Designing a minibinder against a DUF4893 domain-containing protein

The starting design is an 89-residue helical minibinder lying against a DUF4893 domain-containing protein from an Alphaproteobacteria bacterium.

Target: MRGLLLLFLLFLTPFDAAARPANHDVEDLGAVAGAVLACGAYKPLYQFEEILSRYFANTSANDVEEETLMRRYASSKASTFRVMRRRGDNCGSTVSEFSRSKFFSFELYSDGSLRDPNGKFFYPRGRNGLAKDARKIYPAPRGR

Starting binder: MKKLSKYEKYKKLSKLLSKLAKDISALVEDLDKKKETPKEARERMEKIEEKYIKKVKENGDGDEEYKRRFLKMIKFMEQDLDVVLEGLE

The predicted pose of the binder on its target:
């Protein structure tokens, strides 16, 4: 429709660099993950990364963008890990704050879809809705 | 309903991912506590990767999308090992 796409005009300028609002979010996520890694809290870290890997996949336009997000995350994680290992420890508060990350409040569905805490869905590329037989797999159903 | 729903396939592979995460967590913890050398940790990681890639390929569902996601999780965990190993230098 309209949005056609006059958008190509915006690629000419530094405004392209601002086109990824998630750029700052990715480095922040990496920094938090690096601190958690330095504290040895591997189980919550890997649960977080399961959600995050789906988030990167579902919010990227293509494999190149997805890989770029993953590299930036990893770089920030490594940088923060090195700093935190050198400075020592307030790991109790670090892990506690990490456990409150909004990503633990996401829902993950069996078709690869995510739903954020505000109810917004992020579908796998090429999808416009939940698959008919999709079921929530995270958070795990309590006695279900 | 199909024989094995996509939900049931994902539950089986999700359980496998949980086991992978436990194995990697144990490896990284052992390395951090110096119960293994960096070289031994790298070799153990390779064995863990072989084990779980084989199990994912042997899954009868053949769901390429979930296999791709599983490999991405292995990549994240390998990055964690790399970061820990660099911190020991």

The binder's first helix rests on target Tyr42 and Tyr46 and reaches loops around target Ser110 and Arg135. Its third helix crosses a charged surface, including target Glu49, Glu50, Arg54 and Lys77, and ends against target Leu37, Ala78 and Phe81. All structures and binding effects here are computed, and none has been tested experimentally.

Every change is in the binder. Each step is compared with the baseline, the best design so far.

1. Q: Tyr10 rests on target Ser110, while Asp80 touches target Leu37, hydrogen-bonds to target Tyr46 and pairs with target Lys77. How would you rate Tyr10Leu with Asp80Leu for binding?

A: Very harmful, by prediction. The model finds no reliable placement for the binder. Leucine cannot make Asp80's polar bonds, a plausible cause, though either change could be responsible.

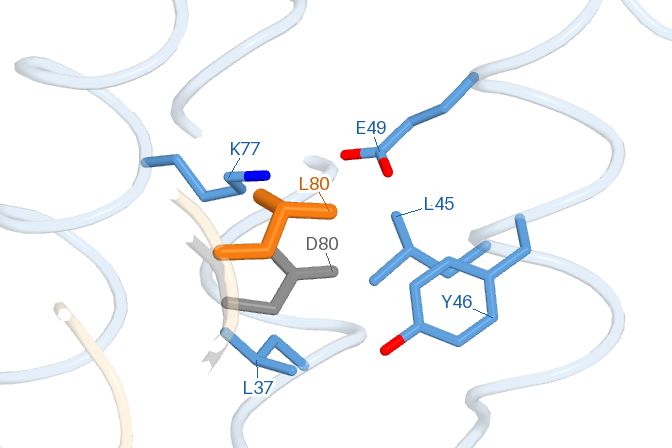
Asp80Leu, laid onto the starting pose near target Tyr46 and Lys77, with the old side chain gray, the new one orange and target residues blue. Only one of the repeated predictions is pictured each time, with dashes for its possible hydrogen bonds; the text goes by what most predictions agree on, which may be fewer bonds.

2. Q: Lys6 grazes target Asp133, and Ser14 has no steady partner. True or false: Lys6Asp with Ser14Arg strengthens binding.

A: False; predicted binding is essentially unchanged. Asp6 meets target Ser110, and Arg14 pairs with target Glu50 and touches target Tyr138. Binder Tyr10 leaves target Ser110, perhaps offsetting those gains.

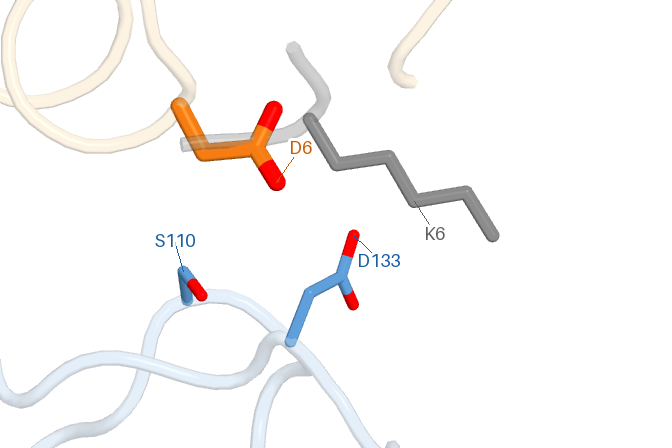
Lys6Asp with target Ser110 and Asp133.

3. Q: Ile24 brushes target Tyr46, and Arg69 lies against the like-charged target Arg54. Will Ile24Pro with Arg69Lys let the binder engage more strongly?

A: No, far less strongly in the model, which yields no trustworthy pose. Proline lacks the backbone hydrogen a helix needs, making it the likelier culprit, since lysine keeps the existing charge.

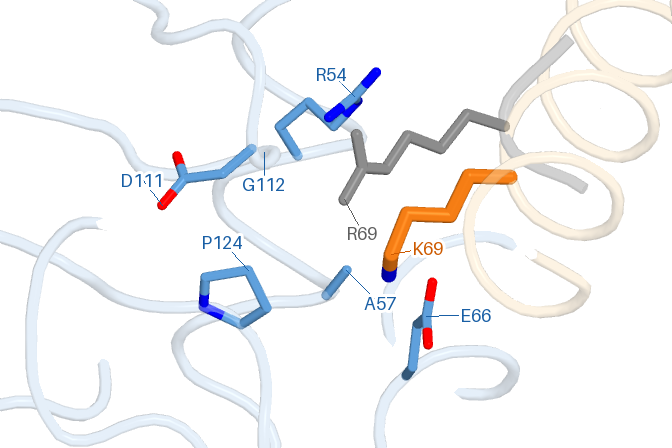
Arg69Lys near target Arg54 and Asp111.

4. Q: Lys2, in a loop, has no steady contact, while Asp80 bonds to target Tyr46 and Lys77. True or false: Lys2Arg with Asp80Gln would boost affinity.

A: False; predicted affinity goes down, and the binder's position becomes uncertain. Glutamine is polar but uncharged, so losing the salt bridge to target Lys77 may matter more than the conservative loop change.

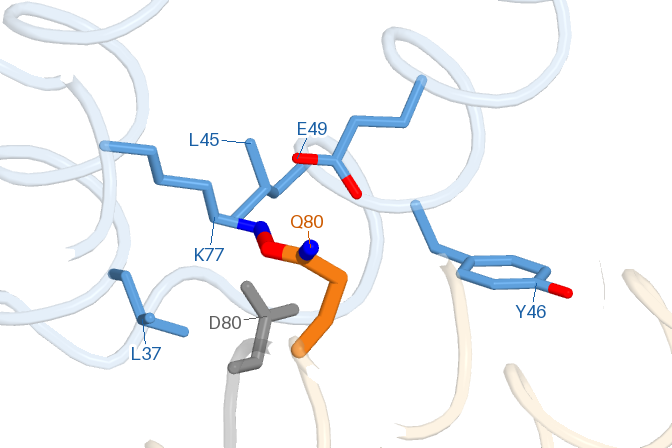
Asp80Gln near target Tyr46, Glu49 and Lys77.

5. Q: Tyr10 leans on target Ser110, and Ser25 on target Tyr42. What do Tyr10His and Ser25Thr do to recognition of the target?

A: Modelled recognition looks essentially the same. His10 hydrogen-bonds to the backbone of target Ser110, and Thr25 stays on target Tyr42, which binder Glu29 and Asp32 now also reach. Binder Asp80 loses its bond to target Tyr46, so the exchanges may balance.

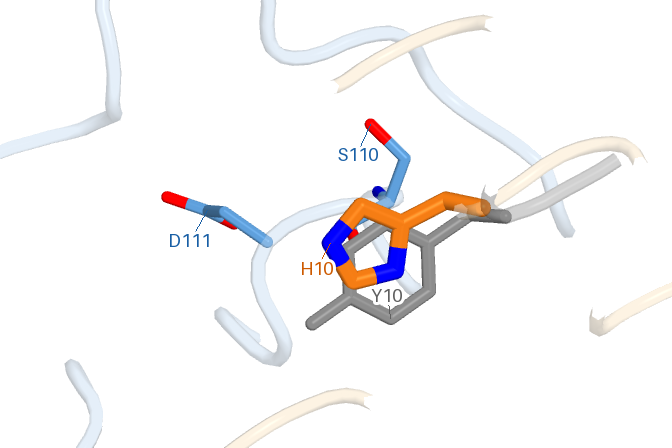
Tyr10His with target Ser110 and Asp111.

6. Q: Ser25 touches only target Tyr42. Does Ser25Tyr hurt binding?

A: No, predicted binding is essentially unchanged. The new ring spans target Tyr42 and Tyr46, but binder Lys75 leaves target Met70 and binder Asp80 loses its hydrogen bond to target Tyr46. Extra bulk alone apparently buys little.

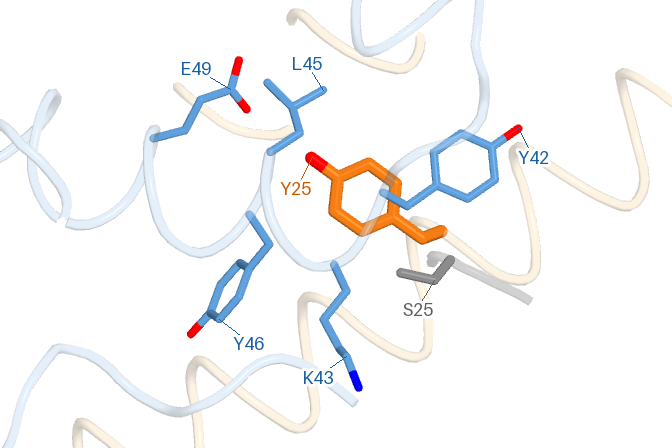
Ser25Tyr with target Tyr42 and Tyr46.

7. Q: Lys6 skims target Asp133, and Ser25 sits on target Tyr42. How would you rate Lys6Glu with Ser25Ile?

A: Beneficial, by prediction, and both enter the baseline. Glu6 contacts target Asp133, with a hydrogen bond from its own backbone, and Ile25 covers target Tyr42 and Tyr46. Binder Tyr66 gains a bond to target Ser110 and binder Phe76 reaches target Phe56, although the bond from binder Asp80 to target Tyr46 goes. Compact, nonpolar isoleucine may suit the two rings, but neither change is tested alone.

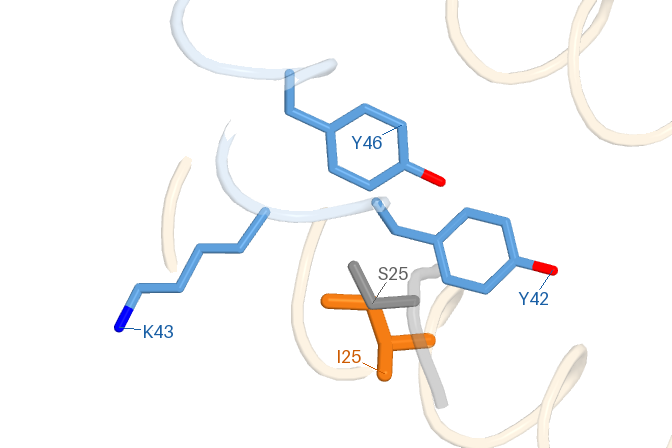
Ser25Ile with target Tyr42, Lys43 and Tyr46.

8. Q: Met73 lies across target Glu49 and Glu50. True or false: Met73Gln strengthens binding.

A: False; computed binding gets weaker. Gln73 hydrogen-bonds to target Arg54 but abandons both glutamates, and binder Lys72 shifts away from target Glu67 and Met70. Even charged side chains have nonpolar stems, and covering them is probably worth more than the new bond.

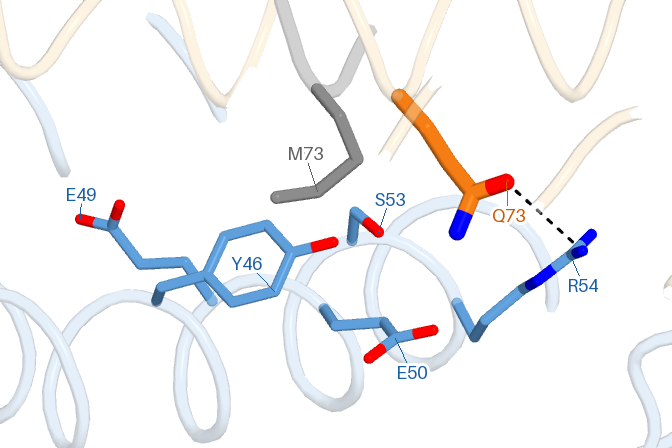
Met73Gln near target Glu49, Glu50 and Arg54.

9. Q: Ala21, in the first helix, rests against target Tyr46. Will Ala21Pro let the binder engage more strongly?

A: No, less strongly, the model predicts. Pro21 still touches target Tyr46, but binder Ile25 no longer does. Proline probably distorts the helix, and new contacts with the target's loops do not compensate.

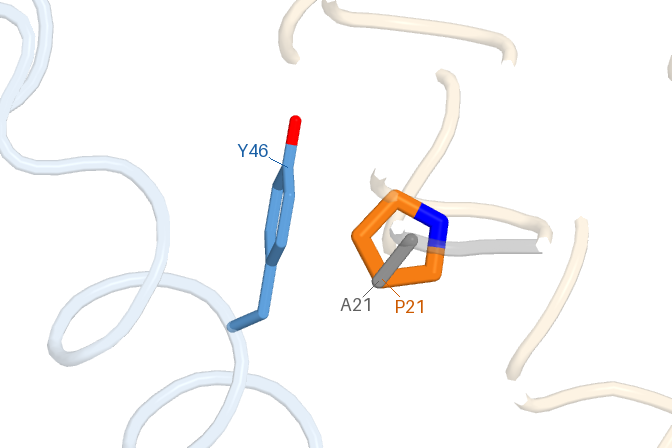
Ala21Pro with target Tyr46.

10. Q: Asp32 now just grazes target Tyr42, while Val83 nestles among target Leu37, Ala78 and Phe81. True or false: Asp32Asn with Val83Met would boost affinity.

A: False; expected affinity goes down. Asn32 remains marginal, and Met83 adds target Lys77 to its neighbors. Elsewhere, binder Ile25 loses target Tyr46 and binder Lys72 loses target Glu67. The longer methionine may nudge the binder out of position.

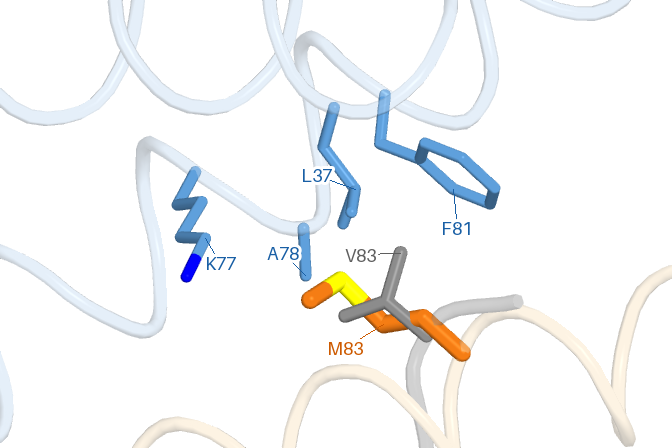
Val83Met with target Leu37, Lys77, Ala78 and Phe81.

11. Q: Tyr66 hydrogen-bonds to the backbone of target Ser110, and Leu88 brushes target Arg85. How do Tyr66Phe and Leu88Val affect recognition?

A: Predicted recognition suffers. Phe66 has no steady contact, Val88 stays peripheral, and binder Ile25 slips off target Tyr46. Removing the hydroxyl removes a link to the target's loop, which seems the likelier cause.

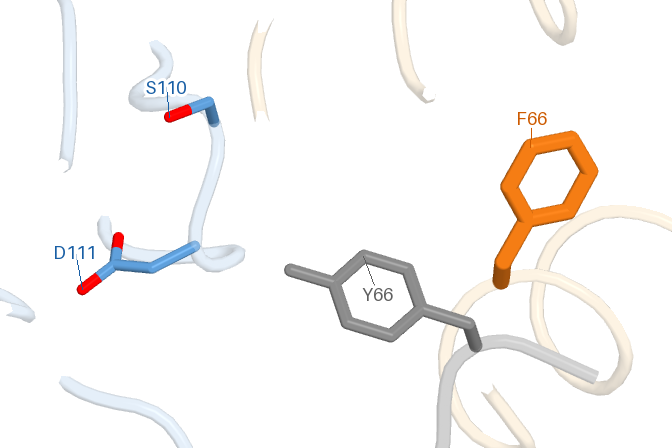
Tyr66Phe near target Ser110 and Asp111.

12. Q: Leu17 makes only glancing contact with target Glu50. Does Leu17Ala hurt binding?

A: Yes, it hurts predicted binding badly. Ala17 has no steady partner, binder Met73 leaves target Glu49 and Glu50, and binder Tyr66 loses its bond to target Ser110. Leu17 probably braces the third helix, positioning other residues while touching little of the target itself.

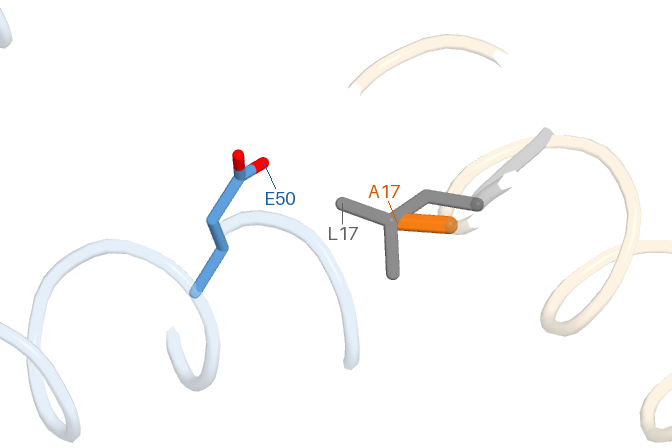
Leu17Ala near target Glu50.

13. Q: Val28 sits against target Tyr42. How would you rate Val28Leu?

A: Beneficial, the model suggests, and it joins the baseline. Leu28 touches the same tyrosine, so the contacts alone do not explain the gain. Leucine is longer and favors helices more than valine, which may improve the fit or steady the first helix.

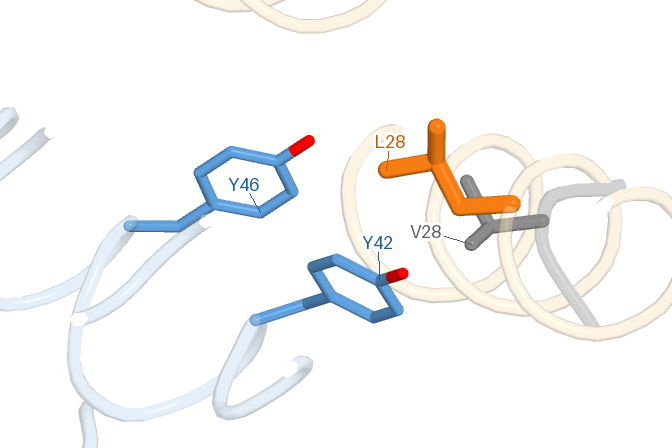
Val28Leu with target Tyr42 and Tyr46.

14. Q: Arg68 pairs with target Asp63 and Glu66 near the like-charged target Arg125, while Lys72 pairs with target Glu67 and touches target Met70. True or false: Arg68Tyr with Lys72Leu strengthens binding.

A: False; modelled binding gets weaker. Tyr68 hydrogen-bonds to target Glu66, and Leu72 moves to target Ser53. Removing both positive charges probably leaves this acidic patch poorly matched.

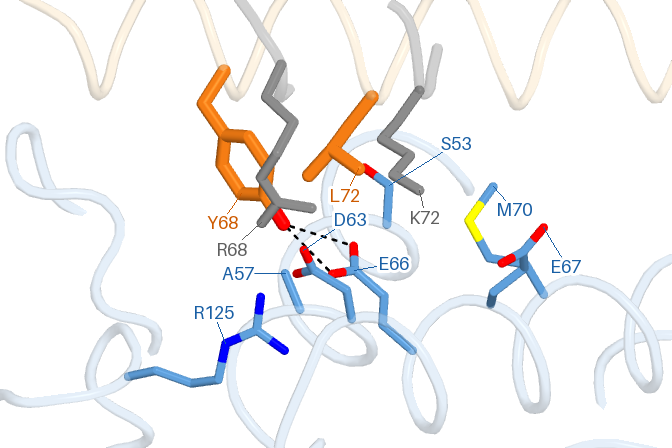
Arg68Tyr and Lys72Leu near target Asp63, Glu66 and Glu67.

15. Q: Ser14 has no lasting contact, and Arg68 pairs with target Asp63 and Glu66. Will Ser14Asp with Arg68Tyr let the binder engage more strongly?

A: No, about as strongly, by prediction. Asp14 pairs with target Arg144, Tyr68 again bonds to target Glu66, and binder Gln79 bonds to target Lys77. Arg68 may be replaceable while Lys72 remains, or Asp14 may be masking a cost.

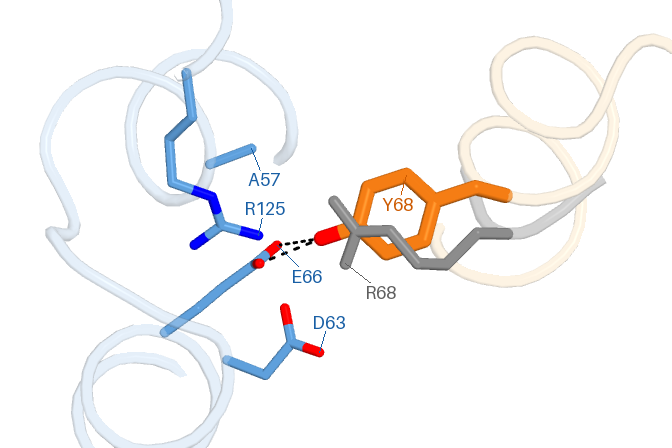
Arg68Tyr near target Asp63, Glu66 and Arg125.

16. Q: In this baseline Asp32 hydrogen-bonds to target Tyr42, and Met77 presses on target Tyr46. True or false: Asp32Tyr with Met77Pro would boost affinity.

A: False; predicted affinity falls steeply. Tyr32 merely brushes target Ala38 and Tyr42, Pro77 hardly reaches target Tyr46, and binder Lys72 loses its partners. The grip on both tyrosines loosens, and proline probably disturbs the third helix too.

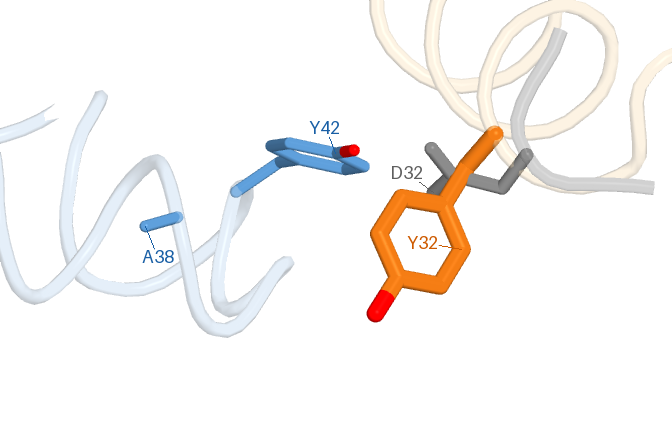
Asp32Tyr near target Ala38 and Tyr42.

17. Q: Arg69 sits near the like-charged target Arg54, and Leu88 skims target Arg85. What do Arg69Phe and Leu88Val do to recognition?

A: Computed recognition looks essentially the same. Phe69 lies on target Glu50 and Arg54, ending the charge repulsion, while Val88 has no steady contact. Losses along the third helix, including the salt bridge from binder Lys72 to target Glu67, may cancel any benefit.

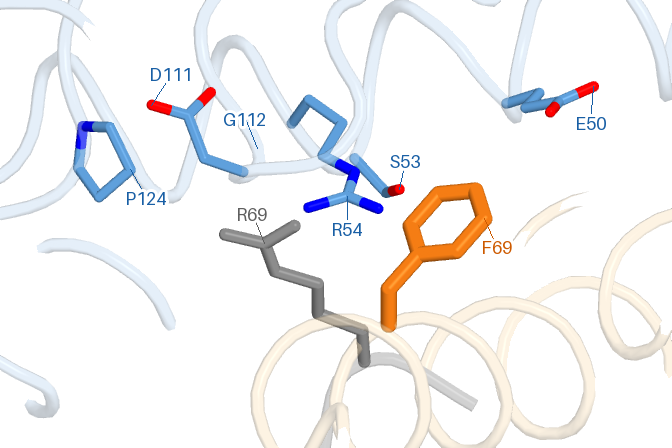
Arg69Phe with target Glu50, Ser53 and Arg54.

18. Q: Asp80 touches target Leu37 and pairs with target Lys77 near the like-charged target Glu49, while Val83 meets target Leu37, Ala78 and Phe81. Do Asp80Tyr and Val83Met hurt binding?

A: Yes, they hurt predicted binding. Tyr80 makes broad contact, hydrogen-bonding to target Glu49 and the backbone of target Tyr46, and Met83 again reaches target Lys77. But the salt bridge disappears, and binder Ile24, Lys75 and Phe76 each lose a contact. Two larger side chains may crowd this corner.

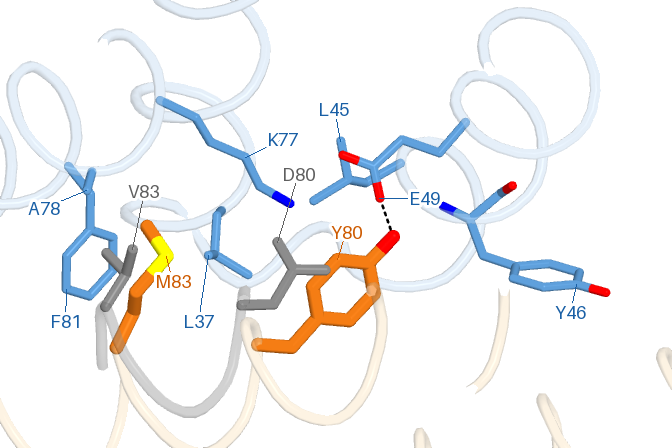
Asp80Tyr and Val83Met with target Leu37, Glu49, Lys77 and Phe81.

19. Q: Arg69 faces target Arg54, and Phe76 spreads over target Glu49, Ser53, Phe56, Met70 and Tyr73. How would you rate Arg69Phe with Phe76Val?

A: Beneficial, by prediction, and both are kept. Val76 retains only target Glu49, but Phe69 covers target Glu50, Ser53 and Arg54, and binder Glu65 forms a salt bridge with that arginine. Since Arg69Phe brings no net gain in step 17, the smaller valine may let the helix settle, though Phe76Val is never tested alone.

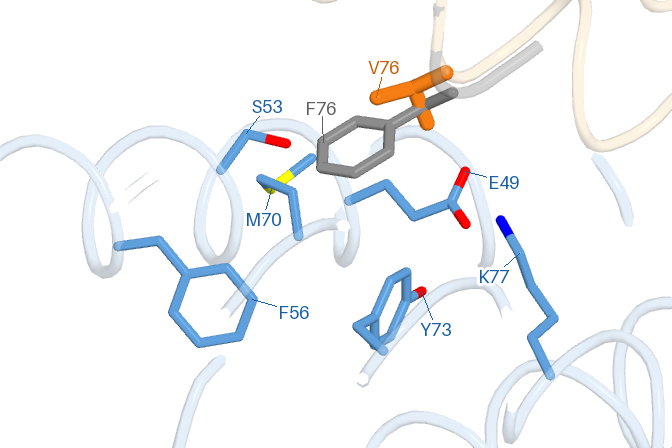
Phe76Val near target Glu49, Phe56, Met70 and Tyr73.

The best design overall carries Lys6Glu, Ser25Ile, Val28Leu, Arg69Phe and Phe76Val. It is predicted to bind far better than the start, with a confidently modelled interface.

Final binder: MKKLSEYEKYKKLSKLLSKLAKDIIALLEDLDKKKETPKEARERMEKIEEKYIKKVKENGDGDEEYKRFFLKMIKVMEQDLDVVLEGLE

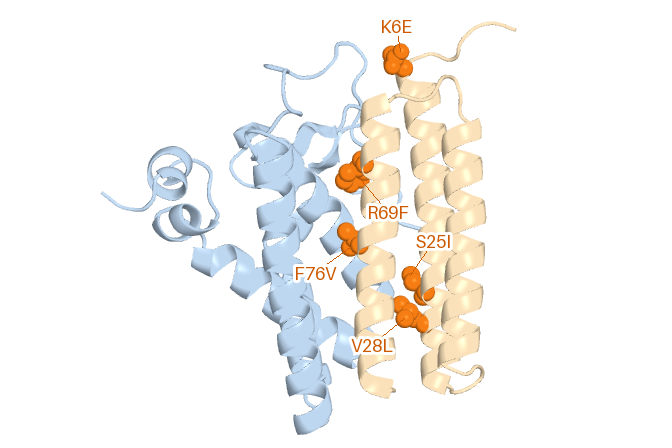
The final complex, with the target pale blue, the binder pale orange and the changed side chains as orange spheres.

What does this target want? The predictions favor nonpolar cover for target Tyr42 and Tyr46, supplied by binder Ile24, Ile25, Leu28 and Met77, with binder Asp32 adding a hydrogen bond. Over target Glu49, Glu50 and Arg54, they favor binder Met73 and the pairing of aromatic Phe69 with small Val76, supported by Leu17. Compact binder Val83 and Val84 sit against target Leu37 and Phe81.

They also favor keeping binder Asp80 opposite target Lys77, a positive charge at binder position 68 or 72 facing the acidic patch around target Glu66, and the hydroxyl of binder Tyr66, though this evidence comes from paired changes. They disfavor proline within the helices, trimming Leu17, glutamine at position 73 and extra bulk at 80 and 83. Added contacts alone do not guarantee better predicted binding.